Design review of a minibinder against a DUF1882 domain-containing protein from Sulfurimonadaceae

Target sequence: MDKEARFFERIVRSHYWQKMPEIVEKFPFRNRIFFSKFKRINAPLTHQLIDQHRAGNISIAHSLIDKEGLVPHLVIDYNGNDPKYFYHHAGKVLHALQYDDLITFHSKTPGHIHLYIFVNNLPLQKAYEQGKIIDKELRKKLQRQWALLPDIEKPQEYAIAQLPYRRFFL

Starting binder sequence: GIKVDPPHGYVSVPADAEKGREKFLEVLKKRQKERKKKGMSEDEYDELFYEAAEEAERELAEEENN

All structures and binding outcomes here are computed predictions, and none was checked by experiment.

The modeled complex suggested that changing the binder's aspartate 43 to serine and tyrosine 45 to phenylalanine tightened binding greatly over the starting design. Both changes were kept in the running best. The start had no reliable pose, but now Phe45, in the second helix, lay against the target's Pro21, Glu22 and Lys37, while Ser43 made no lasting contact. Shedding a hydroxyl may have suited the ring to this patch, though losing the charge at 43 could also have helped.

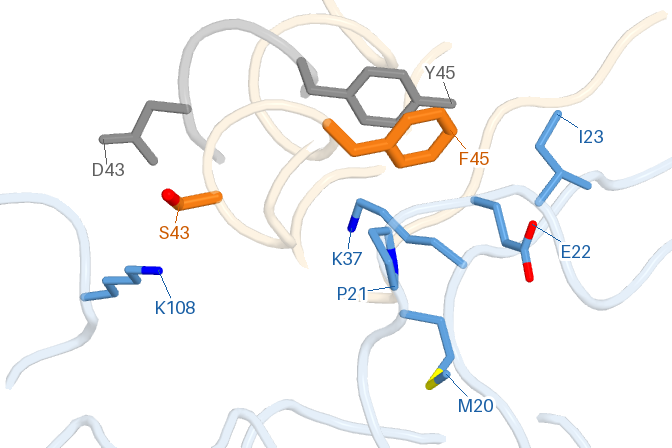
Tyrosine 45 to phenylalanine and aspartate 43 to serine near the target's Pro21, Glu22, Lys37 and Lys108, with old side chains gray, new ones orange and target residues blue. In every panel, a dashed line is a polar contact in that particular model; a bond that most other predictions lack is treated as absent in the text.

With serine 12 to threonine and alanine 15 to serine, predicted binding diminished. Thr12, in the binder's strand, kept serine's contacts with the target's Arg32 and Phe34. Ser15 added hydrogen bonds to the target's backbone but gave up alanine's packing on Arg32 and Ile33, and the binder's Phe49 left the target's Phe35. The new bonds apparently did not repay the lost packing.

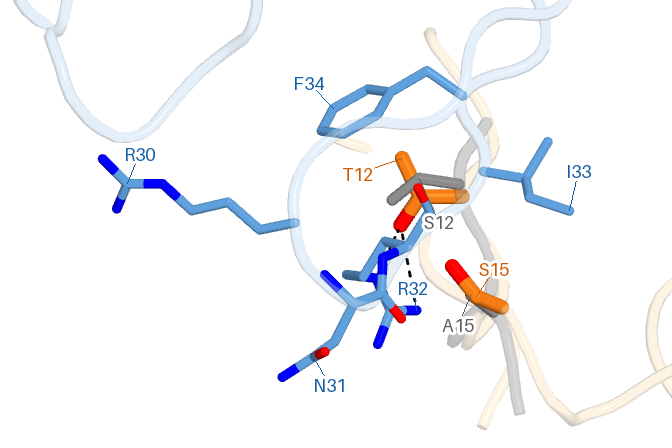
Alanine 15 to serine and serine 12 to threonine beside the target's Asn31, Arg32, Ile33 and Phe34.

In the variant with valine 11 to phenylalanine and proline 14 to glutamate, the modeled interaction was greatly weakened. No dependable pose remained. Val11 had paired backbone to backbone with the target's Phe35, and Pro14 had rested on its Arg32. Either the added bulk or the loss of proline's rigidity could have upset the strand.

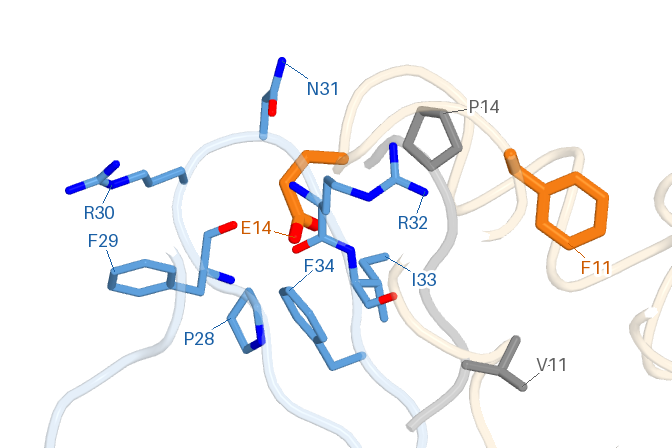
Valine 11 to phenylalanine and proline 14 to glutamate, overlaid on the earlier pose near the target's Arg32, Ile33 and Phe34.

Changing isoleucine 2 to aspartate and phenylalanine 24 to tyrosine was predicted to leave the binder holding far less tightly. Again the complex had no settled pose. Ile2 had only grazed the target's Arg32, whereas Phe24, in the first helix, had packed on its Ile23 and Phe35. A hydroxyl may be unwelcome on that nonpolar surface, but the aspartate could share the blame.

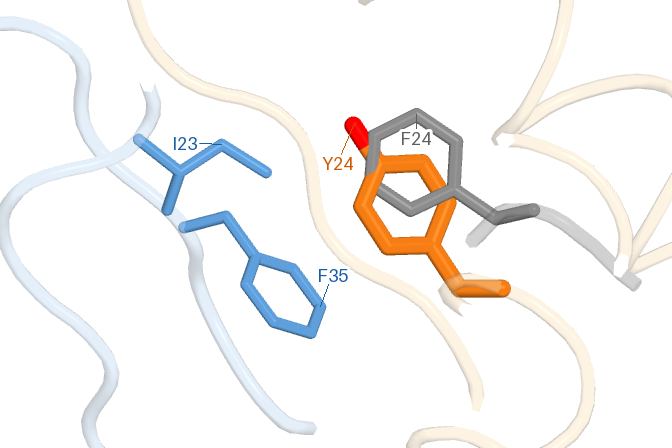
Phenylalanine 24 to tyrosine beside the target's Ile23 and Phe35.

With proline 7 to threonine and glycine 9 to alanine, the target was expected to be held more tightly. Both loop changes were carried forward. Position 7 moved from the target's Asp77 to its Leu149 and gained a backbone hydrogen bond to its Gln162. Where glycine had barely reached the surface, Ala9 packed on the target's Phe38 and Ile160, plausibly filling a small hydrophobic gap. The binder's His8 also gained a backbone hydrogen bond to the target's Lys37.

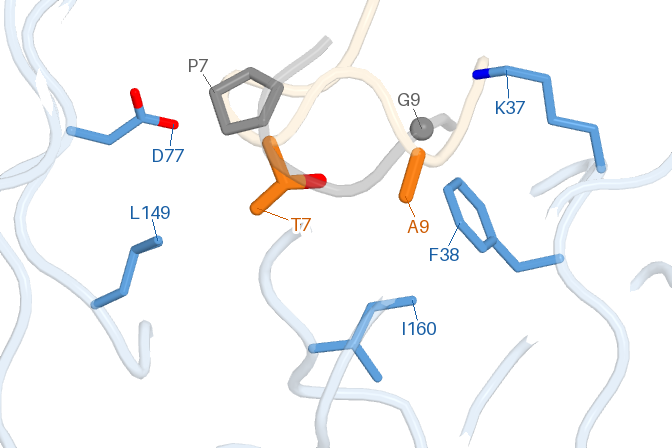
Proline 7 to threonine and glycine 9 to alanine among the target's Phe38, Asp77, Leu149 and Ile160.

The model suggested that histidine 8 to asparagine with serine 41 to aspartate loosened binding relative to the running best. Asn8 lost the backbone hydrogen bond to the target's Lys37, while position 41 only brushed the target's Pro21 before and after. The lost bond seemed the likelier cause.

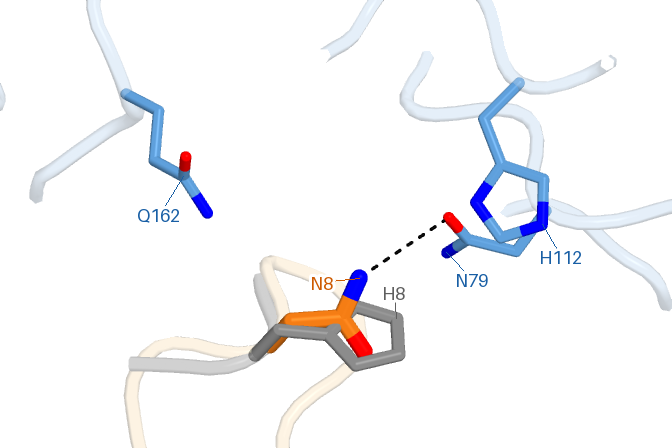
Histidine 8 to asparagine near the target's Asn79, His112 and Gln162.

For glutamate 42 to aspartate with aspartate 46 to phenylalanine, computed binding fell sharply. Asp46, in the second helix, had formed salt bridges with the target's Lys19 and Lys37, and Phe46 found no stable partner. Asp42 took over those bridges, but the binder's Phe45 left the target's Pro21, and Thr7 and His8 lost backbone hydrogen bonds. Pairing the lysines from another position apparently could not preserve the fit.

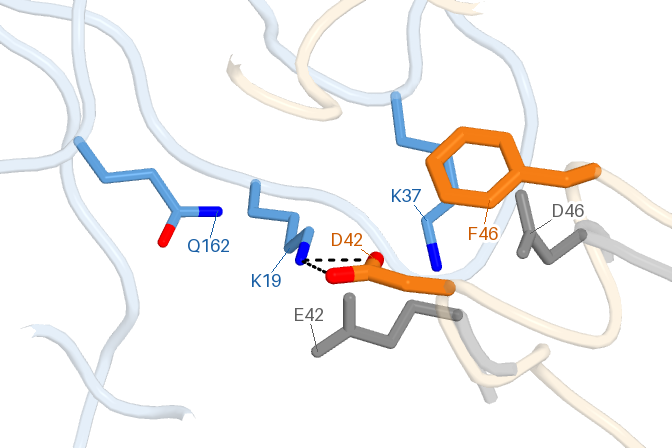
Glutamate 42 to aspartate and aspartate 46 to phenylalanine, with the old binder overlaid on the new pose, near the target's Lys19 and Lys37.

In the variant with alanine 17 to serine and serine 43 to tryptophan, the predicted interaction was strengthened. It became the running best. Position 17 made no steady contact in either form, but Trp43 packed on the target's Lys108, which serine had scarcely reached. A broad ring lying along lysine's hydrocarbon stem was a plausible source of the gain.

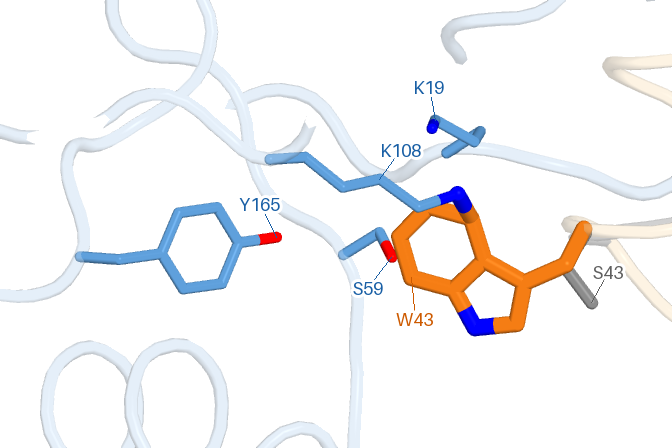
Serine 43 to tryptophan near the target's Lys19, Ser59, Lys108 and Tyr165.

Changing methionine 40 to aspartate and phenylalanine 49 to methionine probably left the binder attached less tightly in the model. Phe49 had spanned the target's Ile23, Phe35 and Lys37, but Met49 reached only Lys37, suggesting that a flexible chain covered this patch less well than a ring. Position 40 lost only a glancing touch on the target's Pro21.

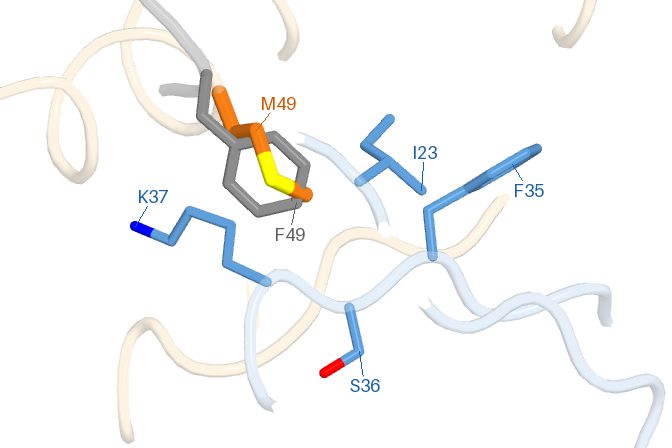
Phenylalanine 49 to methionine beside the target's Ile23, Phe35 and Lys37.

With lysine 3 to glutamate and valine 13 to glutamate, the target was expected to be held far more weakly. The pose became unreliable. Lys3 had sat near the target's like-charged Arg32, so an acid there looked reasonable. However, Val13 had paired with the backbone of the target's Ile33 and packed on its Phe35, and a charge against that ring may have outweighed any benefit.

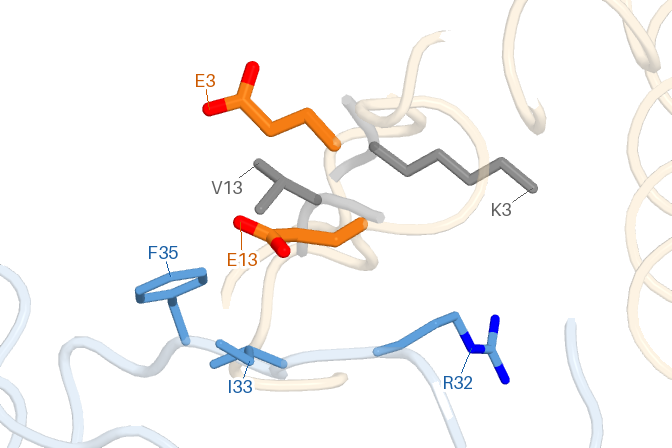
Valine 13 to glutamate and lysine 3 to glutamate near the target's Arg32, Ile33 and Phe35.

The modeled complex suggested that phenylalanine 24 to tyrosine with phenylalanine 45 to tryptophan loosened binding versus the running best. Tyr24 stayed on the target's Phe35, and Trp45 on its Pro21, Glu22 and Lys37, but both lost its Ile23. Tyrosine at 24 was thus compatible with a pose here, although the larger, more polar rings seemed to fit less closely.

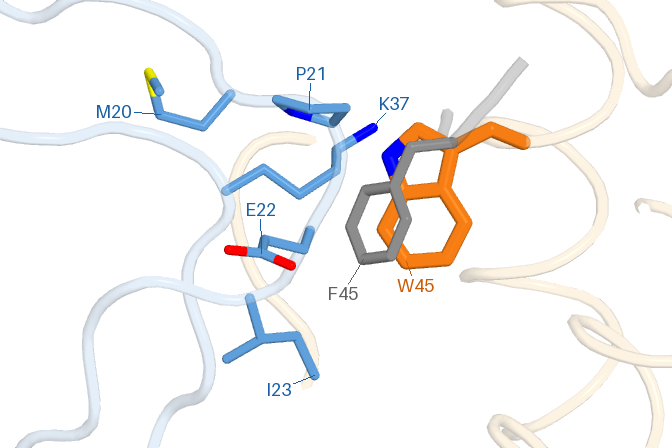
Phenylalanine 45 to tryptophan beside the target's Pro21, Glu22, Ile23 and Lys37.

With phenylalanine 24 to leucine and serine 41 to methionine, predicted binding diminished greatly. Leu24 kept the target's Phe35 but lost its Ile23, the binder's Leu25 came off Phe35, and Met41 made no lasting contact. Hydrophobic character alone seemed insufficient at 24 without phenylalanine's shape.

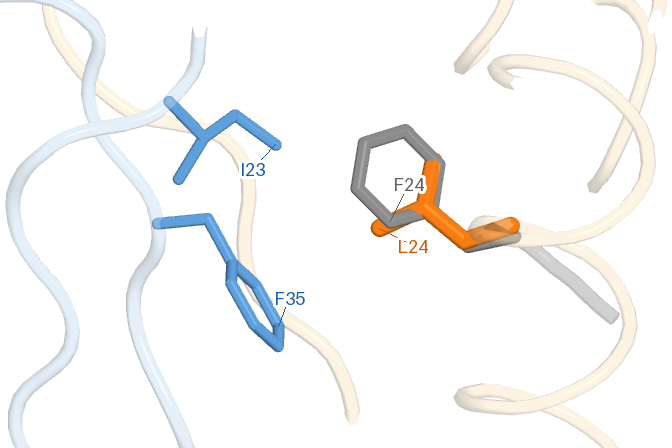
Phenylalanine 24 to leucine beside the target's Ile23 and Phe35.

In the variant with serine 12 to leucine and phenylalanine 45 to valine, the computed interaction was much weaker. Leu12 still packed on the target's Arg32 and Phe34 but lost serine's hydrogen bonds to Arg32, and the binder's Gly1 and Lys3 also left that arginine. Val45 merely grazed the target's Lys37, abandoning Pro21, Glu22 and Ile23. Either loss could have been costly.

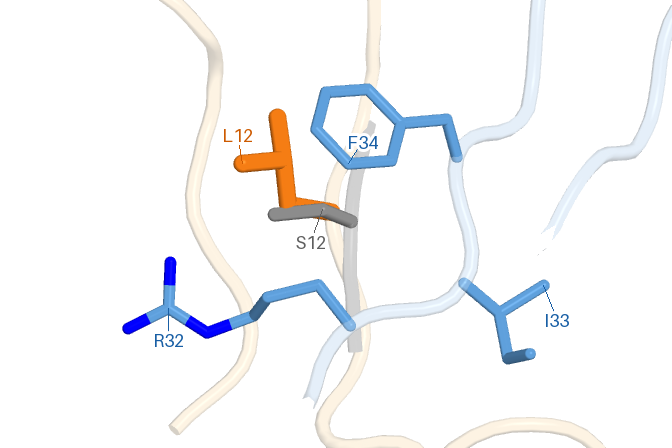
Serine 12 to leucine near the target's Arg32, Ile33 and Phe34.

Changing phenylalanine 24 to methionine and phenylalanine 45 to alanine was predicted to leave the binder gripping far less tightly. Neither new residue kept a steady contact, and the binder's Asp46 stopped packing on the target's Lys37. Removing both rings probably deprived the helices of much of their hydrophobic footing.

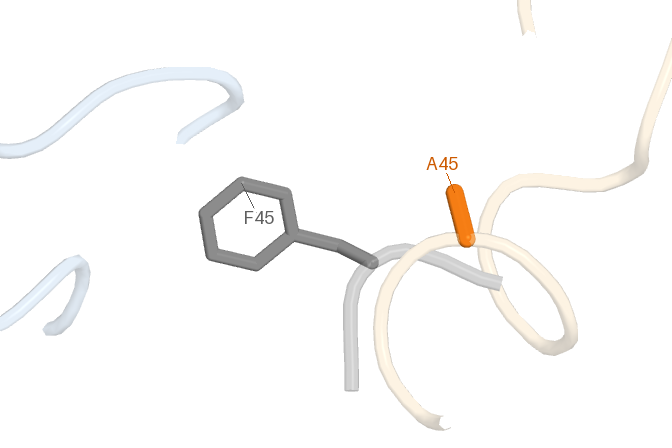
Phenylalanine 45 to alanine, with the old binder overlaid on the new pose and no target residue near enough to draw.

With threonine 7 to histidine and valine 13 to serine, the target was expected to be held much more weakly. No trustworthy pose emerged. Histidine may have been too bulky where Thr7 met the target's Leu149. This was also another polar replacement of Val13 that coincided with a lost pose, suggesting that its packing on the target's Phe35 mattered.

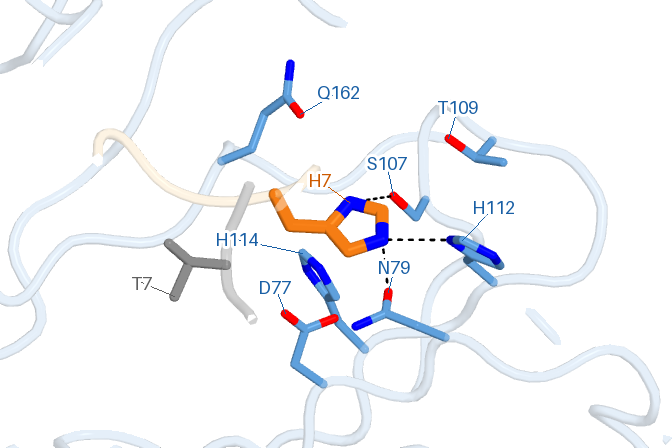
Threonine 7 to histidine near the target's Asp77, Asn79, His112 and Gln162.

The model suggested that glycine 39 to lysine with serine 41 to aspartate tightened binding over the running best. Both changes, in the loop between the helices, were kept. The contacts did not explain the gain: Lys39 had no steady partner, Asp41 still just brushed the target's Pro21, and the binder's Glu42 lost a hydrogen bond to the target's Ser59. Asp41's presence here did point further to Asn8 as the cause of their earlier joint loss.

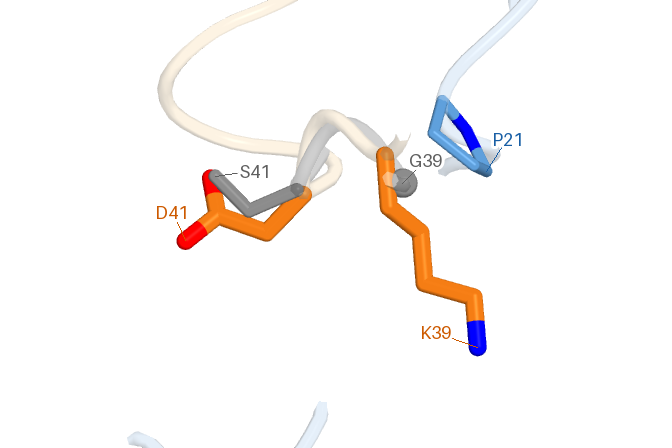
Serine 41 to aspartate and glycine 39 to lysine near the target's Pro21.

For alanine 9 to glycine with phenylalanine 45 to lysine, predicted binding dropped steeply. Gly9 gave up the packing on the target's Phe38 and Ile160. Lys45 left the target's Pro21 and Glu22 and barely met its Lys37, which may have repelled it. New contacts from the binder's Thr7 to the target's Asp77 evidently did not compensate.

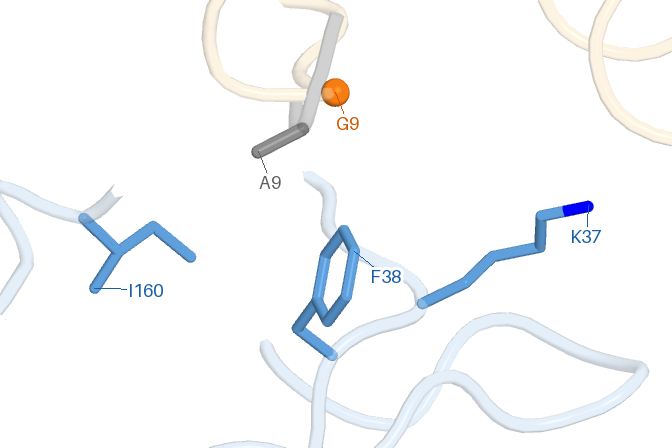
Alanine 9 to glycine near the target's Lys37, Phe38 and Ile160.

The best design overall was the variant that added Lys39 and Asp41 to the retained Thr7, Ala9, Ser17, Trp43 and Phe45. It had a confidently modeled interface and was predicted to bind far better than the start.

Final binder sequence: GIKVDPTHAYVSVPADSEKGREKFLEVLKKRQKERKKKKMDEWEFDELFYEAAEEAERELAEEENN

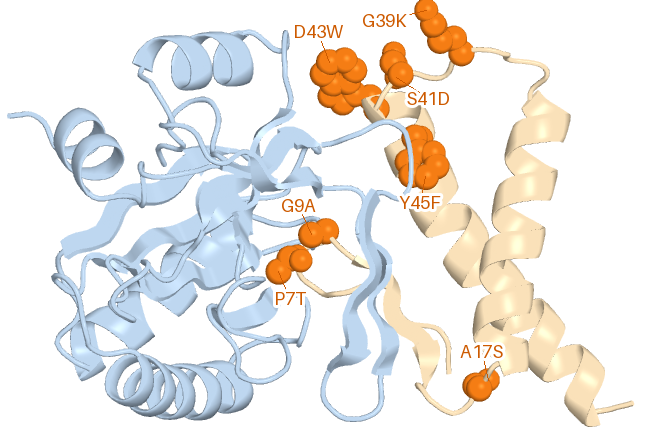
The final complex, with the target pale blue, the binder pale orange and side chains that differ from the start as orange spheres.

The predictions favored a binder strand paired through Val11, Val13 and Ala15 with the target's backbone at Phe35, Ile33 and Asn31. Around that pairing, they favored serine at 12 to hydrogen bond with the target's Arg32, alanine at 9 against its Phe38 and Ile160, and the Thr7 and His8 loop. The binder's Tyr10 packed broadly, including on the target's Phe27, Phe34 and Tyr158, but was never varied.

On the helices, they favored phenylalanine at 24 and 49 over the target's Ile23 and Phe35, phenylalanine at 45 on its Pro21, Glu22 and Lys37, aspartate at 46 for its Lys19 and Lys37, and tryptophan at 43 on its Lys108. They argued against polar residues at 13, extra bulk at 11, moving the acid away from 46, and replacing any of those phenylalanines, even with another aromatic residue at 24 or 45. Because every variant carried two changes, each single-position preference remains an inference.